Mutation trials on a minibinder against a TPR-like protein from Agaricomycetes

Target sequence: MSLLLPQGVFYHPHAVCGTLLDQYWPSLTTQMSTGWASSVTPQSSTTDPAEAEAMRCLEEGTVKLEEGDVHAAKSLYRRSNEIKKSASSLFNLGVTHYHLKEYDDAISAWKESIALQPSSPDTHTNLASAYIISPVSRPDLALHHLEIASSLSPEDPEIAFNHAAVLEATGKLEESLEKYKLSQQYGVDRASVHIRNVSAKILAKRAQETQKTGKAE

Starting binder, 70 residues: MSEEERLREIALAVRIIFSEAHVEKLEELLRSGGLSPRTRRRVARELEAEKVGLLESIRERRRRRRRRRR

Predicted structure:
Amino acid sequence: MSLLLPQGVFYHPHAVCGTLLDQYWPSLTTQMSTGWASSVTPQSSTTDPAEAEAMRCLEEGTVKLEEGDVHAAKSLYRRSNEIKKSASSLFNLGVTHYHLKEYDDAISAWKESIALQPSSPDTHTNLASAYIISPVSRPDLALHHLEIASSLSPEDPEIAFNHAAVLEATGKLEESLEKYKLSQQYGVDRASVHIRNVSAKILAKRAQETQKTGKAE
Amino acid sequence: MSEEERLREIALAVRIIFSEAHVEKLEELLRSGGLSPRTRRRVARELEAEKVGLLESIRERRRRRRRRRR
């Protein structure tokens, strides 16, 4: 069931919830974002009209998101969550908030989502992205969540790539290089450019340190 | 430089890295050849918007680097 999370949705920080990428990946987003995929045996025998309406809103919200109508998707996910709160509706609501640059609302929704389903590497990755992109950046919180996401999915090359990028930006170059290599090993070919760039930064840093210690002053 | 300015530089650096990766992915989608005409137009528009934003971010990084070196 956890393998049905929308992994393609989170390959890029700016497209963490990118509606365009969701449209091009096979129907994973519809299955993974409905909430009934996260419940292995959903109560499909229930005739509760409110629960049925919540599921319909969740499914239709995903259709609207795939069509690029983020505002309609947000309204539908919000309605689904108001009828019956779920990790899936909160996850998808946060995705719409993030796409609309409503970062505080995205963080709030995703925090509630992991309170309901703590072992979601995608939610932790999305939180990390929001903590970086927010007007007041919190790279310490971003690294914390990326460490959790990496622990939950150690062979996920996109998580490793995102983790490496934040490590690089915060100056932890050797750790960054290790994570970019892991990302490349598990299938993210674009990591090769970043491996080269970070390696050059490490060499430049070492050369600068050698030159400073070698000067007689 | 304040701690707030340092955090903004970090966020800007990450945005550039991720925007470069996003541009690459969108270009790959356009090369794939499996897109409907409507979808192809949407991908192309998003790619152009991302490239504009990337250029703006790179210019901002250059401005911040010049201020830091003063």
């Amino acid at each position: 069931m956890s393998l049905l999370l929308p992994q393609g949705v989170f390959y890029h920080p700016h497209a963490v919830c990118g509606t365009l990428l969701d449209q091009y990946w096979p129907s994973l987003t519809t299955q993974m974002s409905t909430g009934w995929a996260s419940s292995v045996t959903p109560q499909s025998s229930t005739t509760d009209p409110a629960e049925a309406e919540a599921m319909r809103c969740l499914e239709e919200g995903t259709v609207k998101l795939e069509e690029g109508d983020v505002h309609a998707a947000k309204s539908l996910y919000r309605r689904s969550n108001e009828i019956k709160k779920s990790a899936s509706s909160l996850f998808n609501l946060g995705v719409t908030h993030y796409h609309l640059k409503e970062y505080d609302d995205a963080i709030s929704a995703w925090k509630e989502s992991i309170a309901l389903q703590p072992s979601s590497p995608d939610t932790h990755t999305n939180l990390a992205s929001a903590y970086i992109i927010s007007p007041v950046s919190r790279p310490d919180l971003a690294l914390h969540h990326l460490e959790i996401a990496s622990s939950l999915s150690p062979e996920d090359p996109e998580i490793a790539f995102n983790h490496a990028a934040v490590l690089e930006a915060t100056g932890k170059l050797e750790e960054s290089l290790e994570k970019y290599k892991l990302s490349q090993q598990y299938g993210v070919d674009r990591a090769s450019v970043h491996i080269r760039n970070v390696s050059a930064k490490i060499l430049a840093k070492r050369a600068q340190e050698t030159q400073k210690t070698g000067k007689a002053e | 430089m304040s701690e707030e300015e340092r955090l903004r530089e970090i966020a800007l650096a990450v945005r550039i890295i991720f925007s470069e990766a996003h541009v690459e992915k969108l270009e790959e989608l356009l090369r794939s050849g499996g897109l409907s005409p409507r979808t192809r137009r949407r991908v192309a528009r998003e790619l152009e918007a991302e490239k504009v934003g990337l250029l703006e971010s790179i210019r901002e990084r250059r401005r911040r680097r010049r201020r830091r070196r003063r």

The starting binder lays its first helix across a mostly helical surface of the target. Binder Leu7, Ile10, Ala11 and Val14 cover a largely nonpolar patch formed by target Ile132, Pro139, Val166, Ala169 and Thr170. Further along, binder Arg15 hydrogen-bonds to the backbone of target Ile133, Phe18 rests on target Asn162 and Ala165, and Ala21 meets target Phe161 and Arg190.

All structures and outcomes here are computed, and none has been tested by experiment. Each trial mutates the best binder so far, called the parent, and is compared with it.

Trial 1. Ala21His with Arg45Glu ranks far better. In place of alanine's small contact with target Phe161 and Arg190, histidine lies against Phe161 and hydrogen-bonds to target Glu158, suiting a spot where an aromatic ring and an acid sit together. The binder resettles, and its Lys25 gains a salt bridge to Glu158. Position 45, on the second helix, has no lasting target contact either way, so His21 is the likelier cause, though it is not tested alone. Both mutations are carried forward.

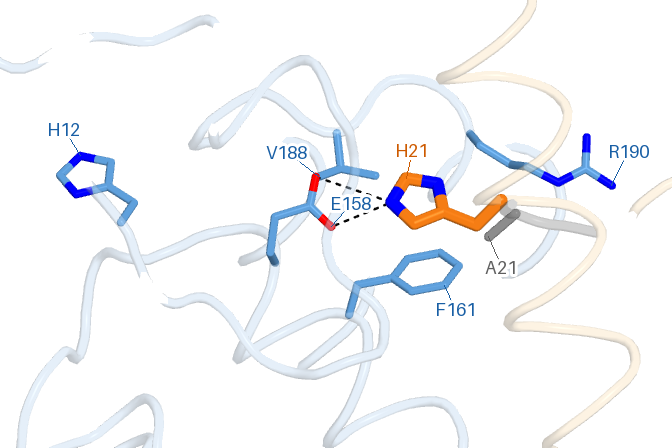
Ala21His near target Glu158, Phe161 and Arg190, with the old side chain gray, the new one orange and target residues blue. Throughout, dashed lines are the polar contacts of just the one model drawn; the text follows the consensus of the predictions, so the two can differ.

Trial 2. Phe18Leu with Glu24Asp is predicted to bind more tightly. Phenylalanine touches target Cys17, Asn162 and Ala165, whereas leucine sits against target Phe10, Phe161 and Asn162. The shorter acid at 24, already beside target Arg190, now forms a salt bridge with it. As the binder moves, its Lys25, Leu26 and Arg42 reach target Tyr11, Trp25 and Tyr24, respectively. Either mutation could drive the gain, and this design becomes the parent.

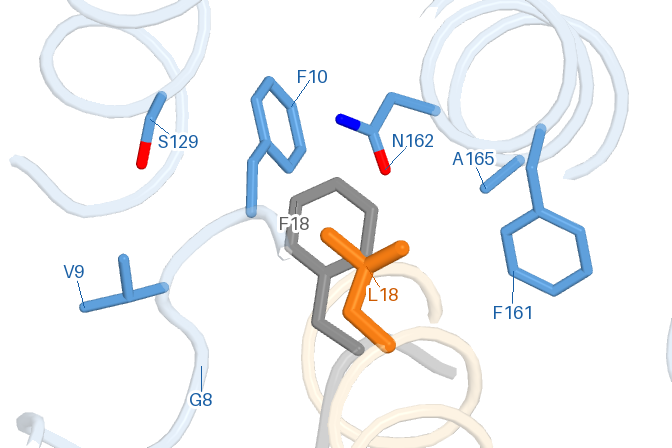
Phe18Leu among target Phe10, Phe161, Asn162 and Ala165.

Trial 3. Glu20Arg with Lys25Tyr ranks far worse. Glu20 pairs with target Arg190 in the parent, but arginine brings a like charge and finds no steady partner. Tyrosine gives up lysine's salt bridge to target Glu158 and contact with Tyr11, only grazing target Trp25 and Arg190. The binder shifts, and its Asp24 also loses Arg190. Broken charge pairing probably explains the drop, and the parent stays.

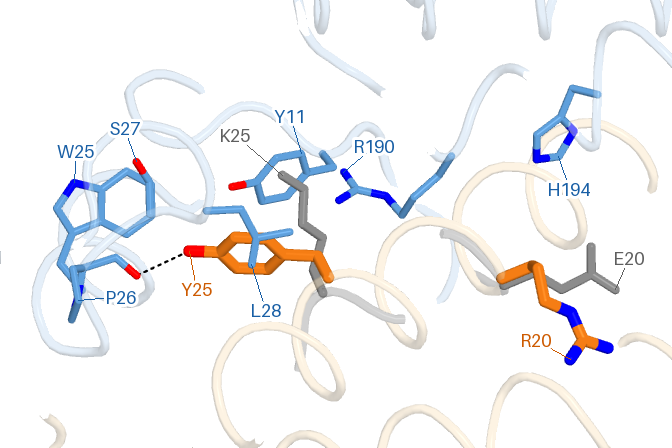
Lys25Tyr and Glu20Arg, with target Tyr11, Trp25 and Arg190.

Trial 4. With Lys25Leu and Arg42Ser, the modelled interaction gets weaker. Leucine cannot pair with target Glu158 and also leaves target Tyr11, while serine loses arginine's contact with target Tyr24. In the altered placement, binder Thr39 and Val43 come off Tyr24 and Leu26 comes off target Trp25. Both long, basic side chains may help seat the binder, but their shares cannot be separated. Neither mutation is kept.

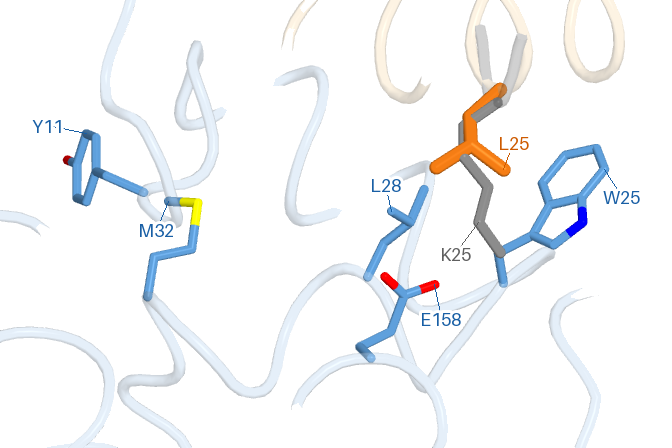
Lys25Leu near target Tyr11, Trp25 and Glu158.

Trial 5. Glu20Ile with Glu45Gln is expected to be a weaker binder. Isoleucine forfeits the salt bridge to target Arg190 and makes no regular contact in its place. The binder repositions, with Ile17, Leu18 and His21 losing their packing against target His194, Phe10 and Glu158, respectively. Since position 45 remains out of contact, losing the acid at 20 is the more plausible cause. The parent stands.

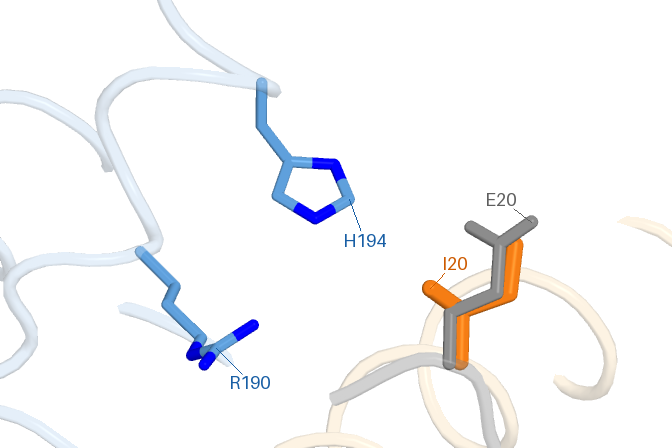
Glu20Ile beside target Arg190 and His194.

Trial 6. Leu18Phe with His21Asp ranks far worse and is dropped. No reliable bound arrangement emerges, so the new contacts are unknown. The parent's His21 nestles among target Tyr11, Phe161 and Val188 and hydrogen-bonds to target Glu158. Aspartate would remove the ring and bring a negative charge near that acid. Phenylalanine at 18 is already compatible with His21 in trial 1, which casts more suspicion on Asp21.

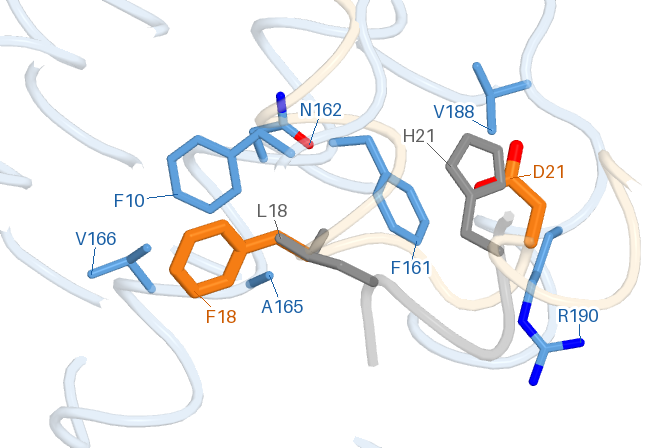
Leu18Phe and His21Asp laid onto the parent's pose, near target Phe10, Phe161, Asn162 and Val188.

Trial 7. Ala13Glu with Ser19Asp ranks about the same. Position 13 only brushes target Ala169 with either side chain. Serine at 19 skims target Gln7, while aspartate hydrogen-bonds to the backbone of target Gly8. Elsewhere, binder Leu29 gains target Leu20, but Leu26 and Leu29 leave target Trp25, and Asp24 loses its salt bridge to target Arg190. These gains and losses may cancel, and the parent is retained.

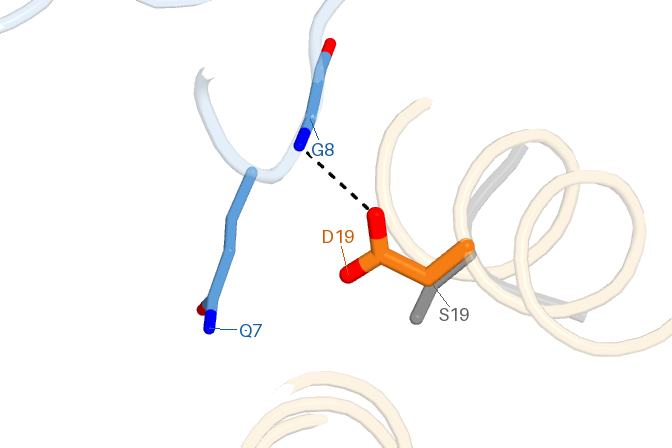
Ser19Asp beside target Gln7 and Gly8.

Trial 8. His21Glu with Lys25Gln is predicted to bind far more weakly. Glutamate still touches target Tyr11 and Phe161, and adds a salt bridge to target Arg190 and a hydrogen bond to His194. Glutamine hydrogen-bonds to Tyr11. However, both positions let go of target Glu158, binder Asp24 loses its packing against Arg190, and binder Leu29 leaves target Trp25. The new polar bonds apparently cannot replace those to Glu158. The pair is discarded.

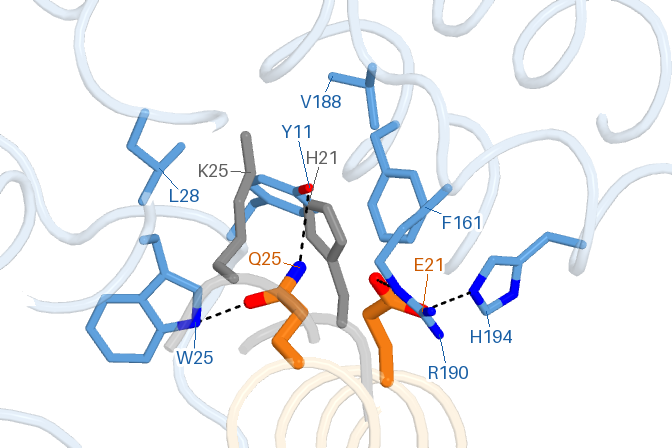
His21Glu and Lys25Gln, with target Tyr11, Phe161, Arg190 and His194.

Trial 9. Leu18Asn with Leu29Glu ranks far worse, leaving the parent in place. The variant has no dependable placement on the target. In the parent, Leu18 touches target Phe10, Phe161 and Asn162, and Leu29 lies against target Tyr24 and Trp25. A short amide and an acid may both be poor partners for these aromatic surroundings, but the trial cannot show which matters more.

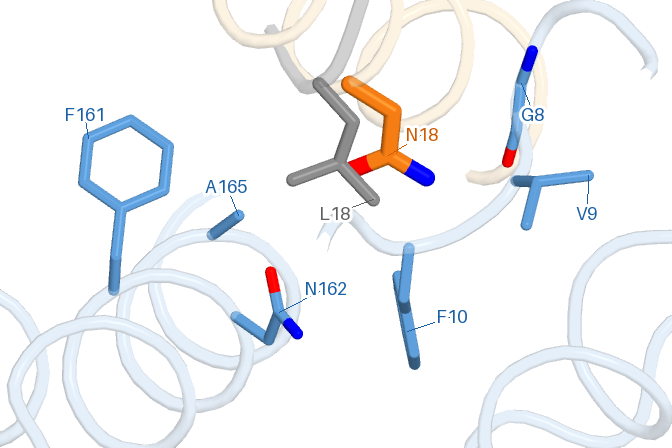
Leu18Asn laid onto the parent's pose, near target Phe10, Phe161 and Asn162.

Trial 10. Leu7Val with Leu26Glu ranks far worse and is set aside. Again the prediction settles on no clear complex. The parent's Leu7 covers target Pro139 and its Leu26 leans on target Trp25. Valine has less reach and favors a helix less, while glutamate puts a charge where a nonpolar side chain meets a ring. Disturbing both ends of the contact helix together may be too costly.

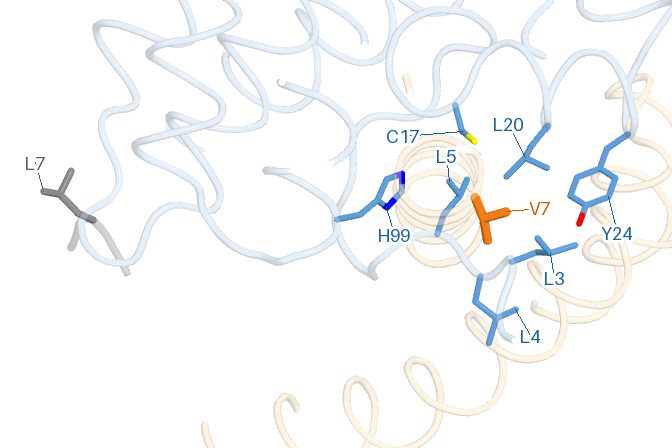
Leu7Val laid onto the parent's pose, with target Leu3, Leu5, Leu20 and Tyr24 drawn.

Trial 11. Ile17Val with Leu29Pro leaves the modelled interaction essentially unchanged. Valine keeps isoleucine's contacts with target Phe161, Ala165 and His194, so a slightly smaller branched side chain seems sufficient. Proline abandons target Tyr24 and Trp25, suggesting that Leu29's contacts are dispensable in this parent. With no gain, neither mutation is carried forward.

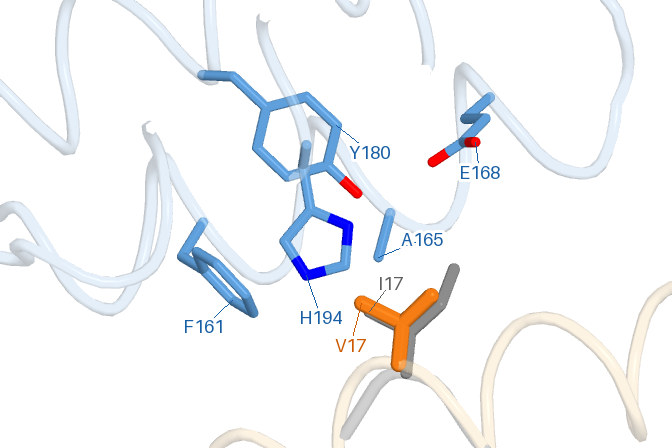
Ile17Val against target Phe161, Ala165 and His194.

Trial 12. Ile10Arg with Glu45Ala is expected to be a much weaker binder. Arginine still touches target Ala169 and Thr170 but loses Pro139, and binder Leu26 and Val43 lose target Trp25 and Tyr24. Position 45 again has no stable contact. The likely problem is a long, charged side chain in a mostly nonpolar spot that compact isoleucine fits. The parent is unchanged.

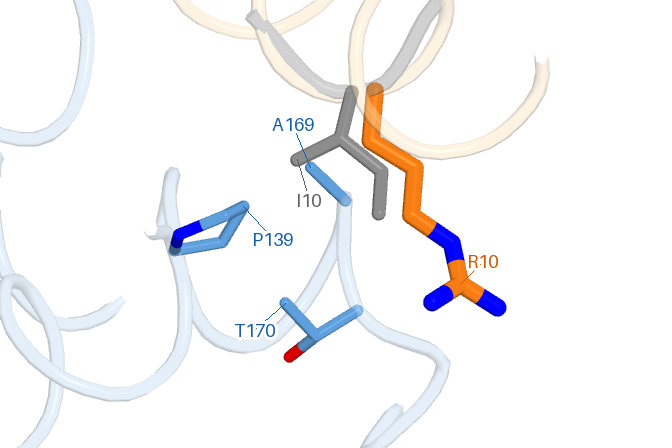
Ile10Arg by target Pro139, Ala169 and Thr170.

Trial 13. With Arg15Lys and Leu18Lys, the modelled interaction gets stronger. Lys15 keeps arginine's contact with target Ile133 but not with Gly8. Lys18 trades leucine's contacts with target Phe10, Phe161 and Asn162 for a hydrogen bond to target Ser129, perhaps because its long chain can deliver an amine that far. The binder adjusts: its Lys25 leaves target Tyr11, and its Arg42 moves from target Tyr24 to hydrogen-bond with the backbone of target Glu66. Neither lysine is tested alone, and both enter the new parent.

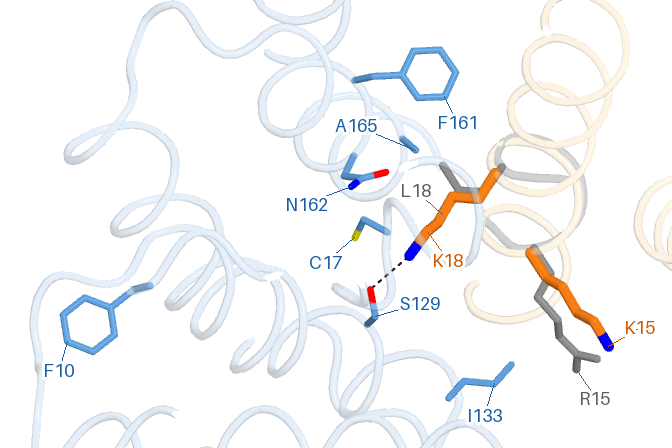
Leu18Lys and Arg15Lys, with target Phe10, Ser129, Ile133 and Asn162.

Trial 14. Leu7Arg with Ala13Glu ranks far worse and is not kept. Arginine retains target Pro139 and adds target Ser137, while the binder's placement changes. Glu13 still just grazes target Ala169 and is tolerated in trial 7, though in an earlier parent. That points to Arg7, whose charge may suit the proline surface less than leucine does, despite the extra contact.

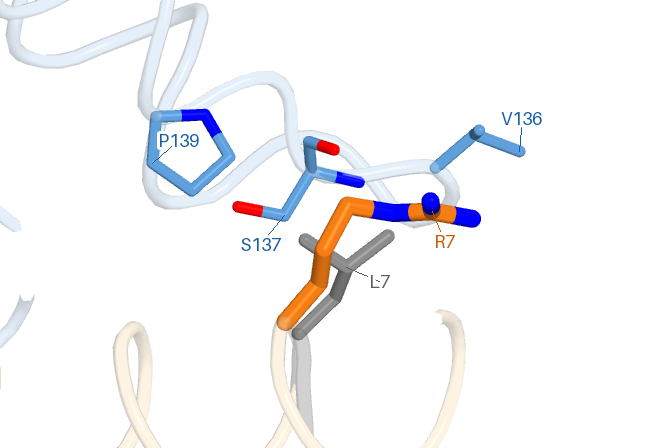
Leu7Arg near target Val136, Ser137 and Pro139.

Trial 15. Leu7Arg with His22Lys is predicted to bind much more weakly. Arg7 again touches target Ser137 and Pro139, and the binder again moves. Histidine at 22 has only a glancing contact with target Thr19, whereas lysine reaches target Tyr24. A second large drop with a different companion mutation strengthens the case against Arg7 and leaves the effect of Lys22 unclear. The parent stays.

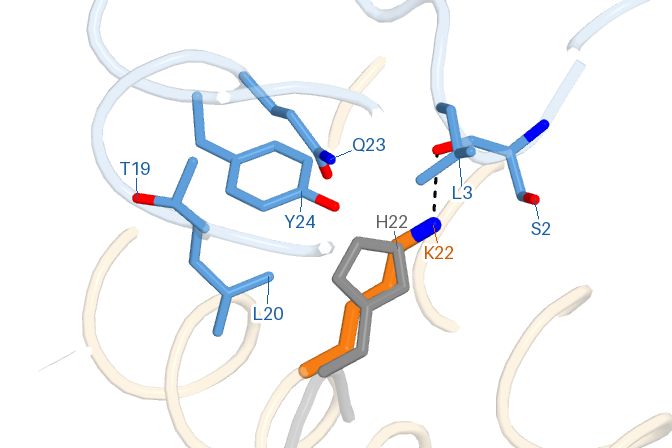
His22Lys near target Thr19, Leu20 and Tyr24.

Trial 16. His22Arg with Thr39Glu ranks worse. Arginine reaches the target's N-terminal stretch, hydrogen-bonding to the backbone of Leu3 and Leu5 and lying along Leu5. On the second helix, glutamate loses threonine's contact with target Tyr24 and scarcely reaches target Trp25. The binder reseats, and the new bonds may not repay the lost packing, although either mutation could be responsible. Both are dropped.

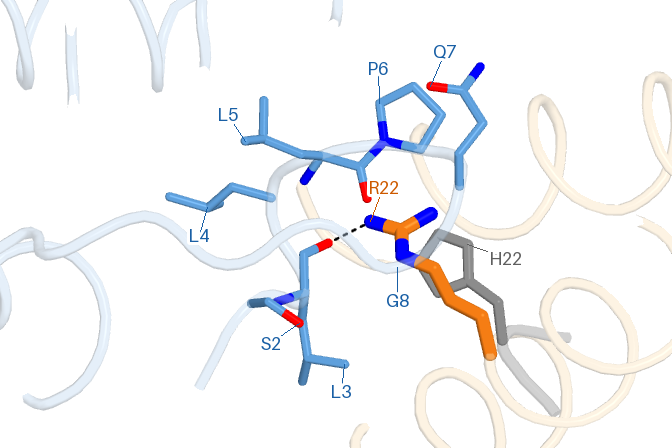
His22Arg beside target Leu3, Leu4 and Leu5.

Trial 17. With Ile10Leu and Leu29Arg, the modelled interaction gets far weaker. Leucine touches the same target residues as isoleucine: Pro139, Ala169 and Thr170. Arginine loses Leu29's contacts with target Leu21 and Tyr24, and the binder shifts. Because trial 11 loses position 29's contacts at no evident cost, contacts alone do not explain this result. The shape at 10 or the charge at 29 may matter. The parent is retained.

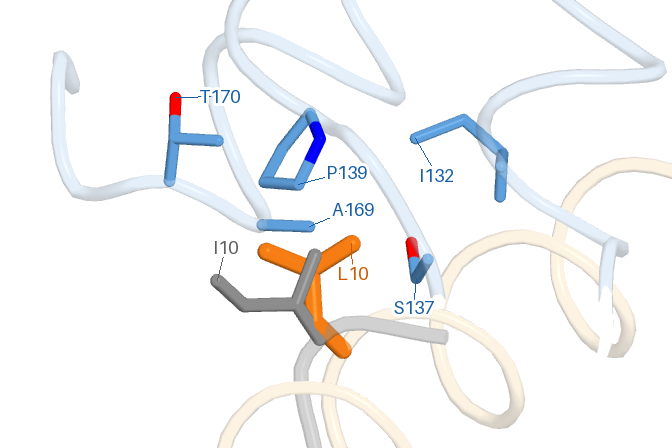
Ile10Leu among target Pro139, Ala169 and Thr170.

Trial 18. Leu7Val with Ile10Tyr ranks far worse, and no trustworthy complex is predicted. In the parent both positions rest on target Pro139, with Ile10 also meeting target Ala169 and Thr170. Valine may fall short while tyrosine crowds the patch, but neither effect is isolated. The mutations are not adopted.

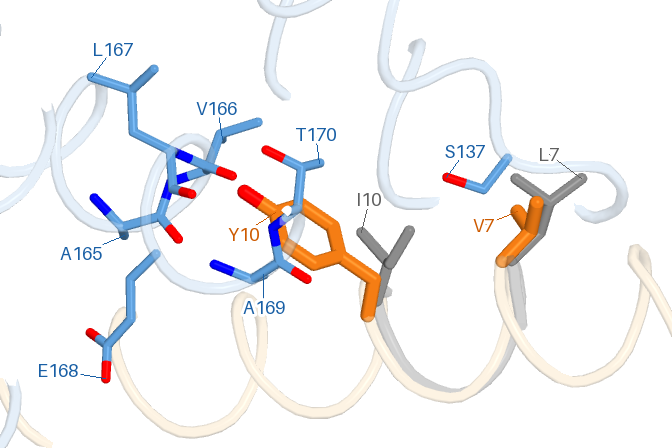
Ile10Tyr and Leu7Val laid onto the parent's pose, near target Ser137, Val166, Ala169 and Thr170.

The best design overall comes from trial 13. It carries Arg15Lys, Phe18Lys, Ala21His, Glu24Asp and Arg45Glu, ranks far better than the start, and has a confidently predicted interface.

Final binder sequence: MSEEERLREIALAVKIIKSEHHVDKLEELLRSGGLSPRTRRRVAEELEAEKVGLLESIRERRRRRRRRRR

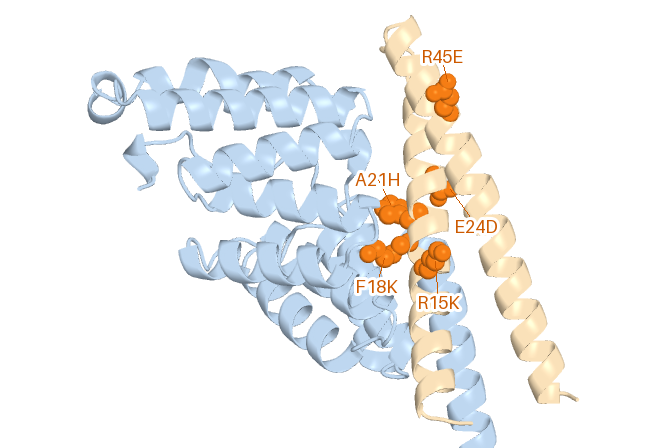
The whole final complex, with the target pale blue, the binder pale orange and side chains that differ from the start as orange spheres.

The predictions favor a helix that is nonpolar at one end and matched to the target's charges further along. Binder Leu7 and Ile10 cover target Pro139, and every variant that replaces either ranks far worse, although always with a second mutation. Binder Ala11 and Val14, never varied, sit on target Ile132. Position 17 accepts isoleucine or valine against target Phe161, Ala165 and His194. At 18, the favored design has a lysine reaching target Ser129, together with Lys15 on target Ile133.

Around target Glu158 and Phe161, the predictions favor histidine at binder position 21 and lysine at 25. Target Arg190 calls for an acid at 20, with Asp24 as a further partner whose salt bridge seems less essential. The second helix adds Thr39 and Val43 against target Tyr24, and Arg42 at the backbone of target Glu66 and Glu67.

The modelled results argue against arginine at 7 or 10, an acid at 21, removing the charge at 20 or 25, and charged replacements for the leucines at 26 and 29. They also suggest that extra hydrogen bonds are a poor trade when they cost the pairing with target Glu158.